# Fitting a nanobody to a helix on a DNA repair protein

The surface covered by this nanobody centred on a helix and its flanking loops, where acidic side chains lay among small polar and nonpolar ones. It belonged to the target, a methylated-DNA--protein-cysteine methyltransferase from Actinomycetes. All structures and binding outcomes here were predicted by a model, and none was measured in the lab.

Target sequence: MAVGASGTRVHKRVSEDSFSHPCNAVVSFPVGPLTLVRTGDALTGVYFENHAPAPLPARLGEPSTEGFDRIVSELTEYFAGARTSFTVPLLLVGTEFQVCVWNALRAIPYGETRTYTELAAAAGRPGSVRAAAAANARNPLSIVVPCHRVIGMNGSLTGFAGGVDVKKRLLDLERTRSPEGIALQHKS

Starting nanobody: QVQLQESGGGLVQPGGSLRLSCAASGSILRLVLMGWYRQTPGNQRELVATINSDGSTNYADSLKGRFTISRENAENTVYLQMNSLKPEDTAIYYCKYLGKDSSGGYHSYWGQGTQVTVSS

Computed backbone of the complex, before any changes:
């Protein structure tokens, strides 16, 4: 098992490795059920109940009861306001530009936000704002790769796969994680 | 199904120390994580610290360096060592247990709470 900071790898399509099929589990959290997807030891998906667009069934693989303890533990700590970064190994599969965008997302500190213009610049293509927004919307690893930390220039929260309410709740959690600002009822 | 027995709270002077313990018993699930939360009157419950089954830990940022969580694997018992206590640490401290059943479902349990009072 890879240990330490999660490495992002760009791999050939998963179908070429017929022994590393995705598996999934649905687990309840304060924002509702999340569908967690792993391929081997790597997390390959985190999807909201009403994720838009919905992931294709092939990306979810078969239901499994195994291999999710680490991500469930880390998400439990995150929703309690005690975790600001994730250590579970990730596998990001996409175009070169998508991976650049997703890695730029991972650099946005907990509790901070960026505009889509800033995201495009951080991904190495300043001015490609619409392309960066599209890549942000296609993020397969919600929360763990923090696409919720990107907002419109006027503060707009549109374009989030989990919907505006979930995005606001994630941003509020990260802003108010101080002892006085963290509330289980607020996150329900 | 899972019972949590908390102990170790009480009255202490500022700058003092306390050690809380929480033992999990009963129909024990496979342990995933245990931890401590605290609650003051008029406020919502906040995380203090967690420890995973592999021994890795996580702490609320404001408490780093003063509080230490640890666990005895064979006993399913978690401890919170609280040093350099301040009046603002006065709260009810709750133990939390996260476990996984044989069908793969995740379950959480809370203890009854133990009072810690730091008075001048």
């Amino acid at each position: 098992m890879a240990v330490g900071a999660s490495g992002t790898r760009v791999h050939k399509r998963v179908s070429e490795d017929s022994f590393s099929h995705p598996c999934n589990a649905v687990v309840s959290f304060p924002v509702g059920p999340l569908t967690l997807v792993r391929t081997g030891d790597a997390l390959t998906g985190v999807y909201f109940e009403n994720h838009a667009p919905a992931p294709l069934p092939a990306r979810l693989g078969e239901p499994s009861t195994e291999g999710f303890d680490r991500i469930v533990s880390e998400l439990t700590e995150y929703f309690a306001g005690a975790r600001t970064s994730f250590t579970v190994p990730l596998l990001l599969v996409g175009t070169e530009f998508q991976v650049c965008v997703w890695n730029a997302l991972r650099a946005i500190p907990y509790g901070e936000t960026r505009t889509y213009t800033e995201l495009a610049a951080a991904a190495g293509r300043p001015g490609s704002v619409r392309a960066a927004a599209a890549a942000n919307a296609r993020n397969p690893l919600s929360i763990v790769v923090p696409c919720h930390r990107v907002i419109g220039m006027n503060g707009s929260l549109t374009g989030f796969a989990g919907g505006v309410d979930v995005k606001k709740r994630l941003l509020d959690l990260e802003r108010t994680r101080s002892p006085e600002g963290i509330a289980l009822q607020h996150k329900s | 199904q899972v019972q949590l027995q908390e102990s170790g709270g009480g009255l202490v002077q500022p700058g003092g120390s306390l050690r809380l313990s929480c033992a999990a018993s009963g129909s024990i699930l496979r342990l995933v994580l245990m931890g401590w939360y605290r609650q003051t009157p008029g406020n919502q419950r906040e995380l203090v610290a967690t420890i995973n089954s592999d021994g890795s830990t996580n702490y609320a940022d404001s408490l780093k360096g003063r509080f230490t969580i640890s666990r005895e694997n064979a006993e399913n018992t978690v401890y919170l060592q609280m040093n350099s206590l301040k009046p603002e640490d006065t709260a009810i401290y709750y133990c939390k247990y996260l476990g996984k059943d044989s069908s793969g479902g995740y379950h959480s349990y809370w203890g009854q709470g133990t009072q810690v009072t730091v008075s001048s």

Residues are numbered sequentially along each chain, not by an antibody scheme. In the nanobody's first binding loop, CDR1, Arg30 formed a salt bridge with target Asp69, while Val32 and Leu33 rested on the helix. In CDR2, Thr50, Asn52 and Asn58 made hydrogen bonds to the target. In CDR3, Lys100 and Tyr106 also engaged target Asp69. This design was the first running best.

## 1. Leu29 and Ser108

With phenylalanine in place of Leu29 in CDR1 and aspartate in place of Ser108 in CDR3, the variant outperformed the starting design in silico. Neither position had a stable target contact before or after. Elsewhere, binder Arg30 gained a salt bridge with target Glu66, and binder Leu33 settled against target Thr76. The benefit may have been indirect, and neither swap could be credited alone. Both were carried forward.

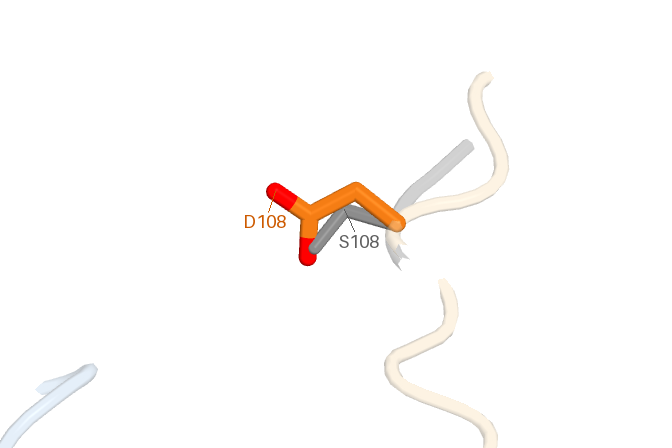
Aspartate (orange) in place of Ser108 (gray), with no target residue (blue in other close-ups) near enough to draw. Dashes in these pictures mark polar contacts in a single prediction; the text follows the consensus of the predictions, so the two can differ.

## 2. Arg30 and Asn58

Asparagine in place of Arg30 and tryptophan in place of Asn58 ranked lower than the running best. Position 30 lost its salt bridges to target Glu66 and Asp69. The tryptophan lay against target Glu77 and Ala82 but lacked asparagine's hydrogen bond to the Ala82 backbone. Either loss could have mattered.

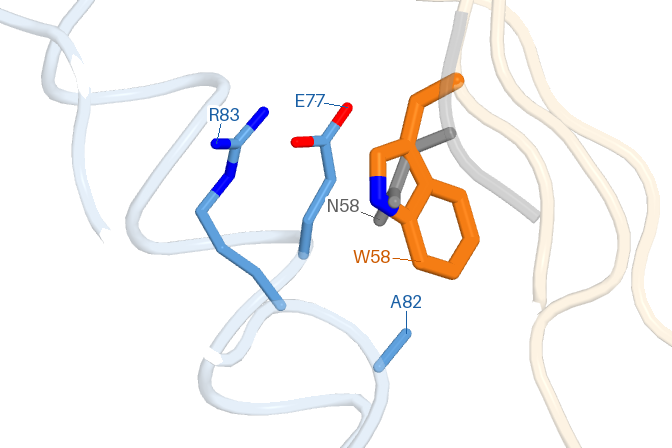
Tryptophan in place of Asn58, with target Glu77, Ala82 and Arg83.

## 3. Ser103

Glycine in place of Ser103 in CDR3 scored about level with the running best and was not kept. Both residues only grazed target Thr65, suggesting that the serine side chain contributed little.

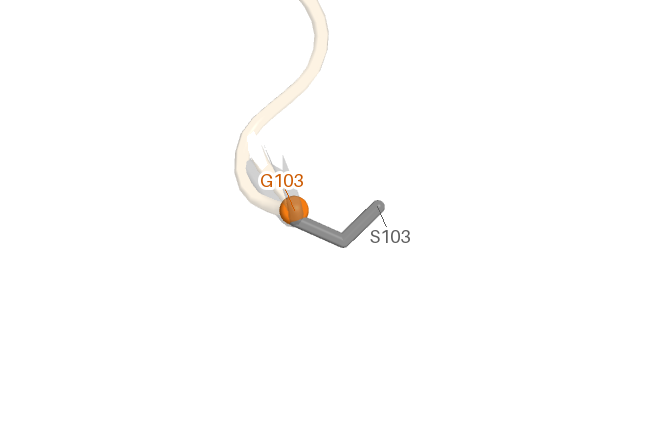
Glycine in place of Ser103, with no target residue near enough to draw.

## 4. Asn58

Aspartate in place of Asn58 made a far poorer predicted binder. It formed a salt bridge with target Arg83 but gave up the contact with target Glu77 and the bond to the Ala82 backbone. Binder Arg30 also lost its salt bridges. Aspartate lacks asparagine's hydrogen bond donor, and its negative charge probably sat badly near Glu77.

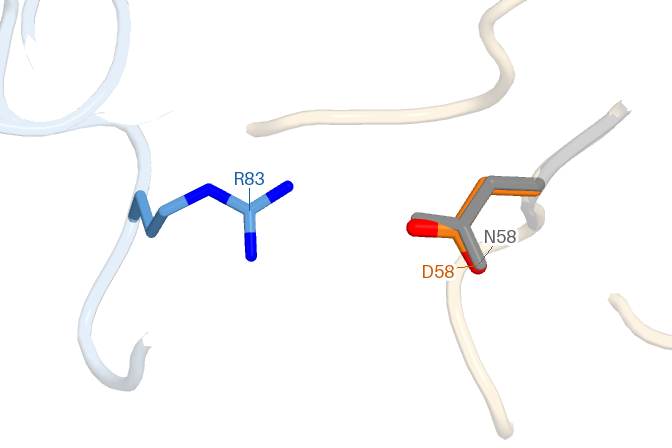
Aspartate in place of Asn58, with target Arg83 and the old binder laid onto the new pose.

## 5. Tyr106

Phenylalanine in place of Tyr106 scored far below the running best. The tyrosine had rested against target Val27 and Val72 while hydrogen bonding to target Asp69, whereas the variant could not be placed reliably on the target. Phenylalanine lacks only the hydroxyl, so that group probably helped anchor CDR3.

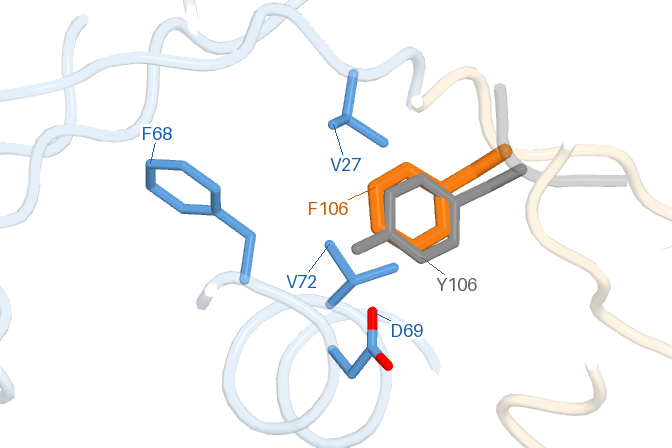
Phenylalanine in place of Tyr106, with target Val27, Phe68, Asp69 and Val72.

## 6. Lys100

With histidine in place of Lys100, the nanobody ranked far lower. Lysine had formed salt bridges with target Glu66 and Asp69 and a hydrogen bond to the backbone of target Thr65. The binder now sat differently, with histidine touching target Val72 and hydrogen bonding to target Thr76. Shorter and mostly uncharged, histidine was probably a poor partner for the acidic patch.

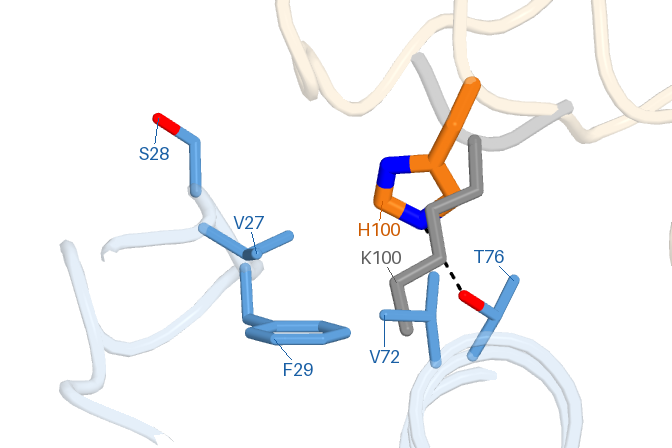
Histidine in place of Lys100, with target Val27, Val72 and Thr76 and the old binder laid onto the new pose.

## 7. Asn58

Phenylalanine in place of Asn58 scored above the running best. It gave up the hydrogen bond to the target's Ala82 backbone, but its ring lay across target Glu77, Ala82 and Arg83. Even charged side chains have nonpolar stems, and a ring of this size seemed to suit them. Binder Arg30 lost its salt bridge to target Glu66, and binder Thr50 lost some packing against Glu77. This variant became the running best.

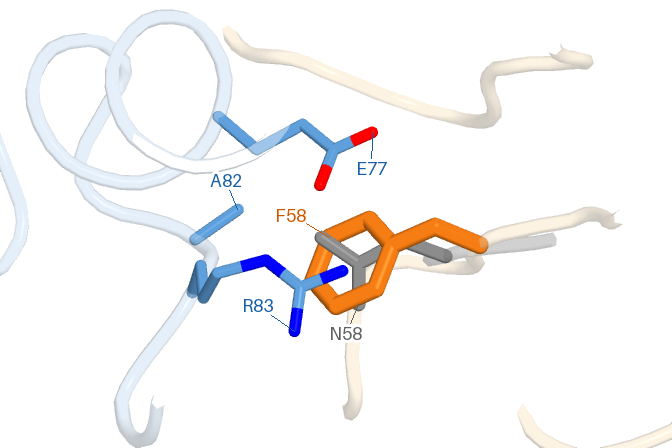
Phenylalanine in place of Asn58, with target Glu77, Ala82 and Arg83.

## 8. Leu98 and Ser102

Isoleucine in place of Leu98 and lysine in place of Ser102, both in CDR3, left the ranking essentially unchanged. Isoleucine pressed against target Thr76, which leucine had only brushed, while lysine lost serine's faint contact with target Thr65. Binder Arg30 regained its salt bridge with target Glu66. Neither swap was kept.

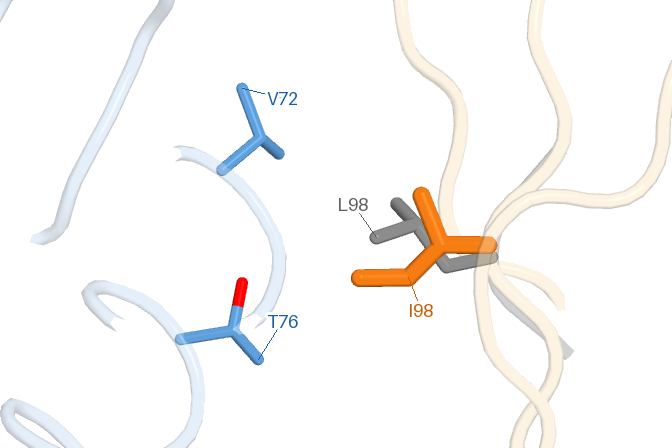
Isoleucine in place of Leu98, with target Val72 and Thr76.

## 9. Thr50

Glycine in place of Thr50 underperformed the running best by a wide margin in silico. Threonine had hydrogen bonded to target Glu77, and without it no dependable binding arrangement emerged. Losing the hydroxyl, loosening the backbone, or both could have been responsible.

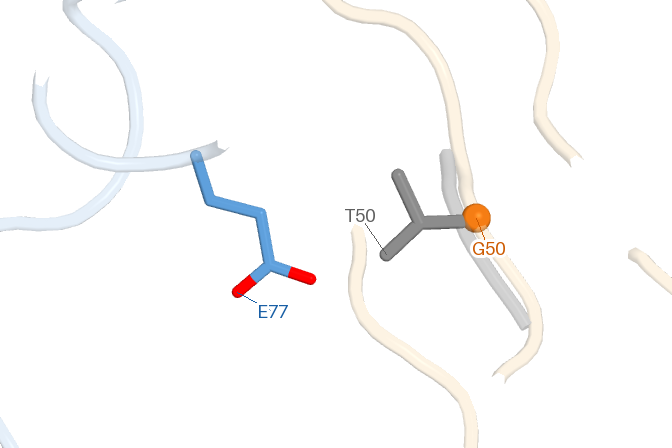
Glycine in place of Thr50, with target Glu77 and the variant laid onto the earlier design's pose.

## 10. Lys100

Proline in place of Lys100 gave a much poorer predicted binder. Lysine's links to target Thr65, Glu66 and Asp69 vanished, and proline made no lasting contact. Binder Leu98 reached target Val72 and binder Tyr106 bonded to the Thr65 backbone, but these did not compensate. As with histidine, the result pointed to a need for a long, positive side chain.

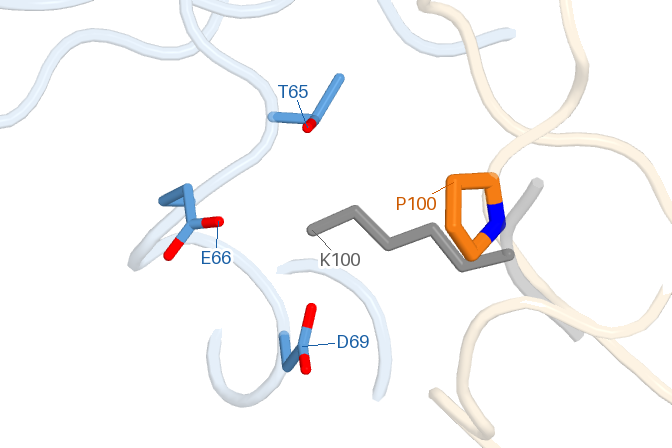
Proline in place of Lys100, with target Thr65, Glu66 and Asp69.

## 11. Asn52

The variant with proline in place of Asn52 ranked far lower than the running best. The hydrogen bond to target Ser73 disappeared, although binder Arg30 recovered its salt bridge with target Glu66. Proline cannot donate a hydrogen bond, and its rigid ring may also have distorted CDR2.

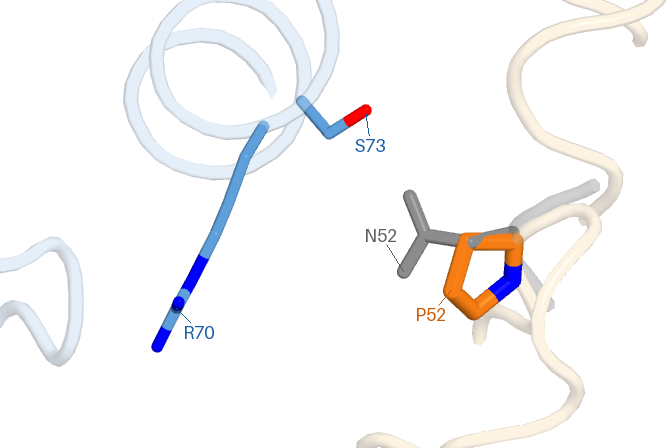
Proline in place of Asn52, with target Arg70 and Ser73.

## 12. Ser56

Threonine in place of Ser56 in CDR2 roughly tied with the running best and was not retained. Serine had skimmed target Arg70, and threonine made no persistent contact, so the position appeared peripheral.

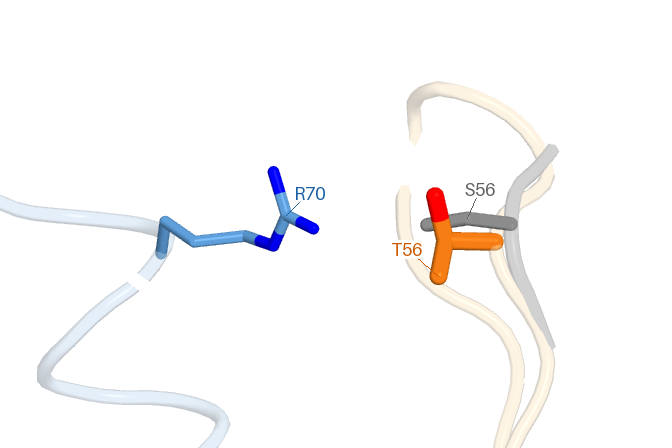
Threonine in place of Ser56, with target Arg70.

## 13. Leu33 and Leu98

Together, threonine in place of Leu33 and tryptophan in place of Leu98 scored far below the running best. Leu33 had covered target Ser73 and Thr76, while Leu98 had lightly touched target Val72 and Thr76. The variant's placement was too uncertain to interpret. Lost packing at 33 and crowding at 98 were both plausible.

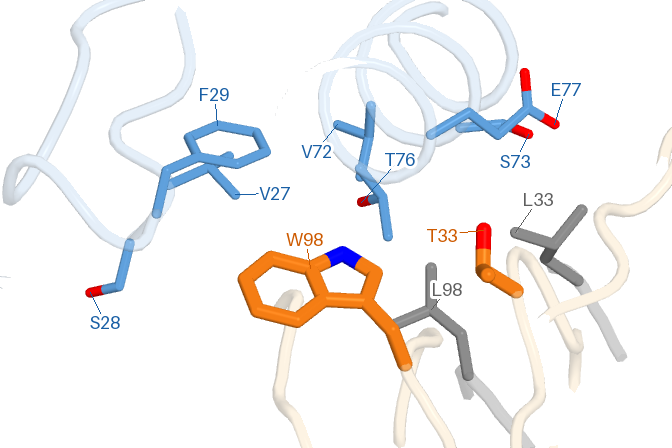
Threonine in place of Leu33 and tryptophan in place of Leu98, with target residues including Val72, Ser73, Thr76 and Glu77.

## 14. Leu33

Arginine in place of Leu33 greatly underperformed in silico. It still touched target Ser73 but no longer Thr76, while binder Tyr106 gained packing against target Asp69. Despite the acidic residues nearby, this spot seemed to prefer a compact, nonpolar side chain to a long, charged one.

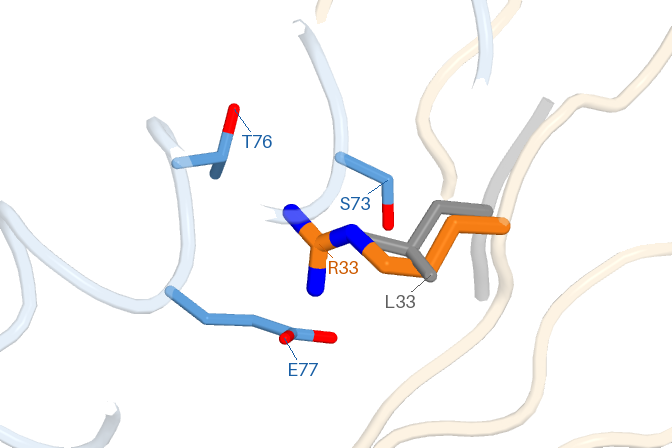
Arginine in place of Leu33, with target Ser73, Thr76 and Glu77.

## 15. Phe58

With tryptophan in place of Phe58, the design was a far poorer predicted binder. The larger ring kept contact with target Ala82 but lost target Glu77 and Arg83. Being aromatic was apparently not enough, as the ring also had to match the surface in size and shape.

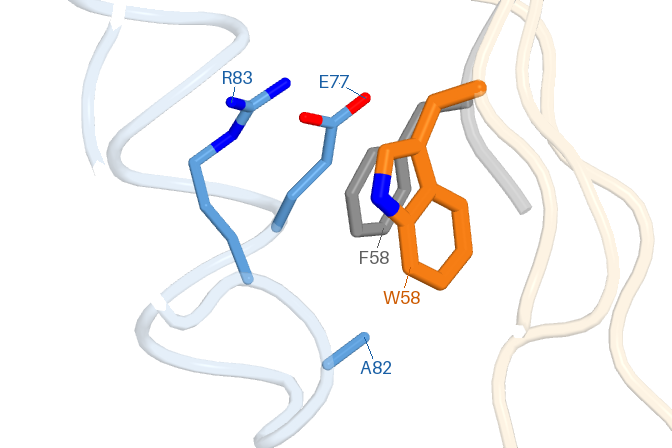
Tryptophan in place of Phe58, with target Glu77, Ala82 and Arg83.

## 16. Phe58 and Gly105

Asparagine in place of Phe58 and isoleucine in place of Gly105 ranked far lower than the running best. Asparagine still touched target Glu77 and restored the bond to the Ala82 backbone, but lost the ring's packing against target Ala82 and Arg83. Position 105 held no stable target contact either way. Variant 7 had already favored phenylalanine over asparagine, though replacing a flexible glycine may also have strained CDR3.

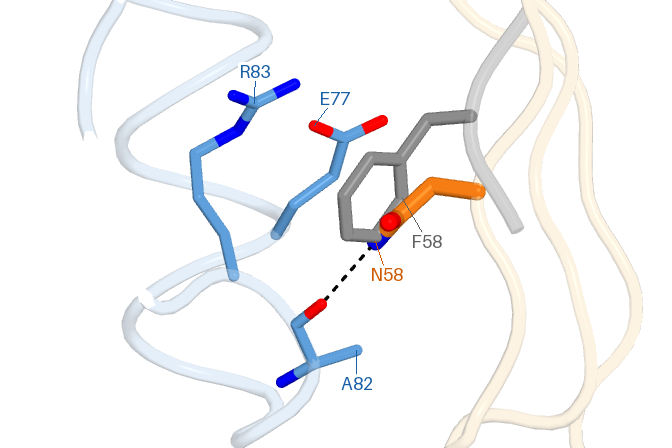
Asparagine in place of Phe58, with target Glu77, Ala82 and Arg83.

## What the predictions favored

The best design overall was variant 7, which ranked far higher than the start and had a confidently predicted interface. It carried phenylalanine in place of both Leu29 and Asn58, and aspartate in place of Ser108.

Final nanobody: QVQLQESGGGLVQPGGSLRLSCAASGSIFRLVLMGWYRQTPGNQRELVATINSDGSTFYADSLKGRFTISRENAENTVYLQMNSLKPEDTAIYYCKYLGKDSSGGYHDYWGQGTQVTVSS

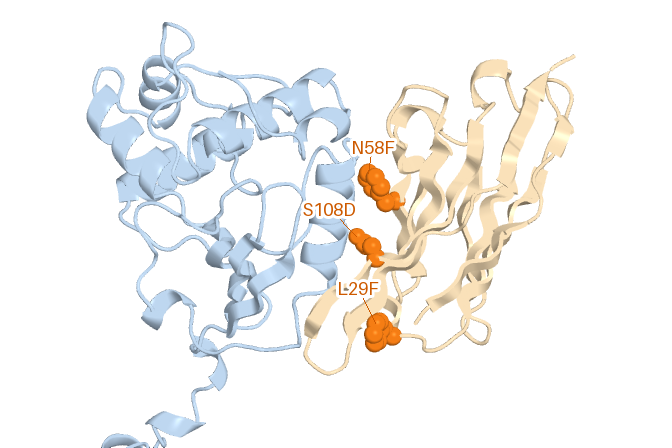
The final complex, with the target pale blue, the binder pale orange and side chains that differ from the start as orange spheres.

At the target's acidic Glu66 and Asp69, the predictions favored long, positive side chains: binder Lys100 and, less certainly, Arg30. Beside them they favored tyrosine at 106, offering a ring for the target's valines and a hydroxyl for hydrogen bonding. Along the helix, they preferred the binder's nonpolar Leu33 and small, polar Thr50 and Asn52. Where the helix gave way to a loop, phenylalanine was the best residue tried at 58. Salt bridges from binder Asp54 and Asp61 to target Arg70 and Arg177, respectively, were present but untested.

The swaps tried at binder positions 56 and 103, and the pair at 98 and 102, made little difference. The predictions argued against aspartate or tryptophan at 58, arginine at 33, removing the charge at 100, and stripping the hydrogen bonding groups from 50, 52 or 106.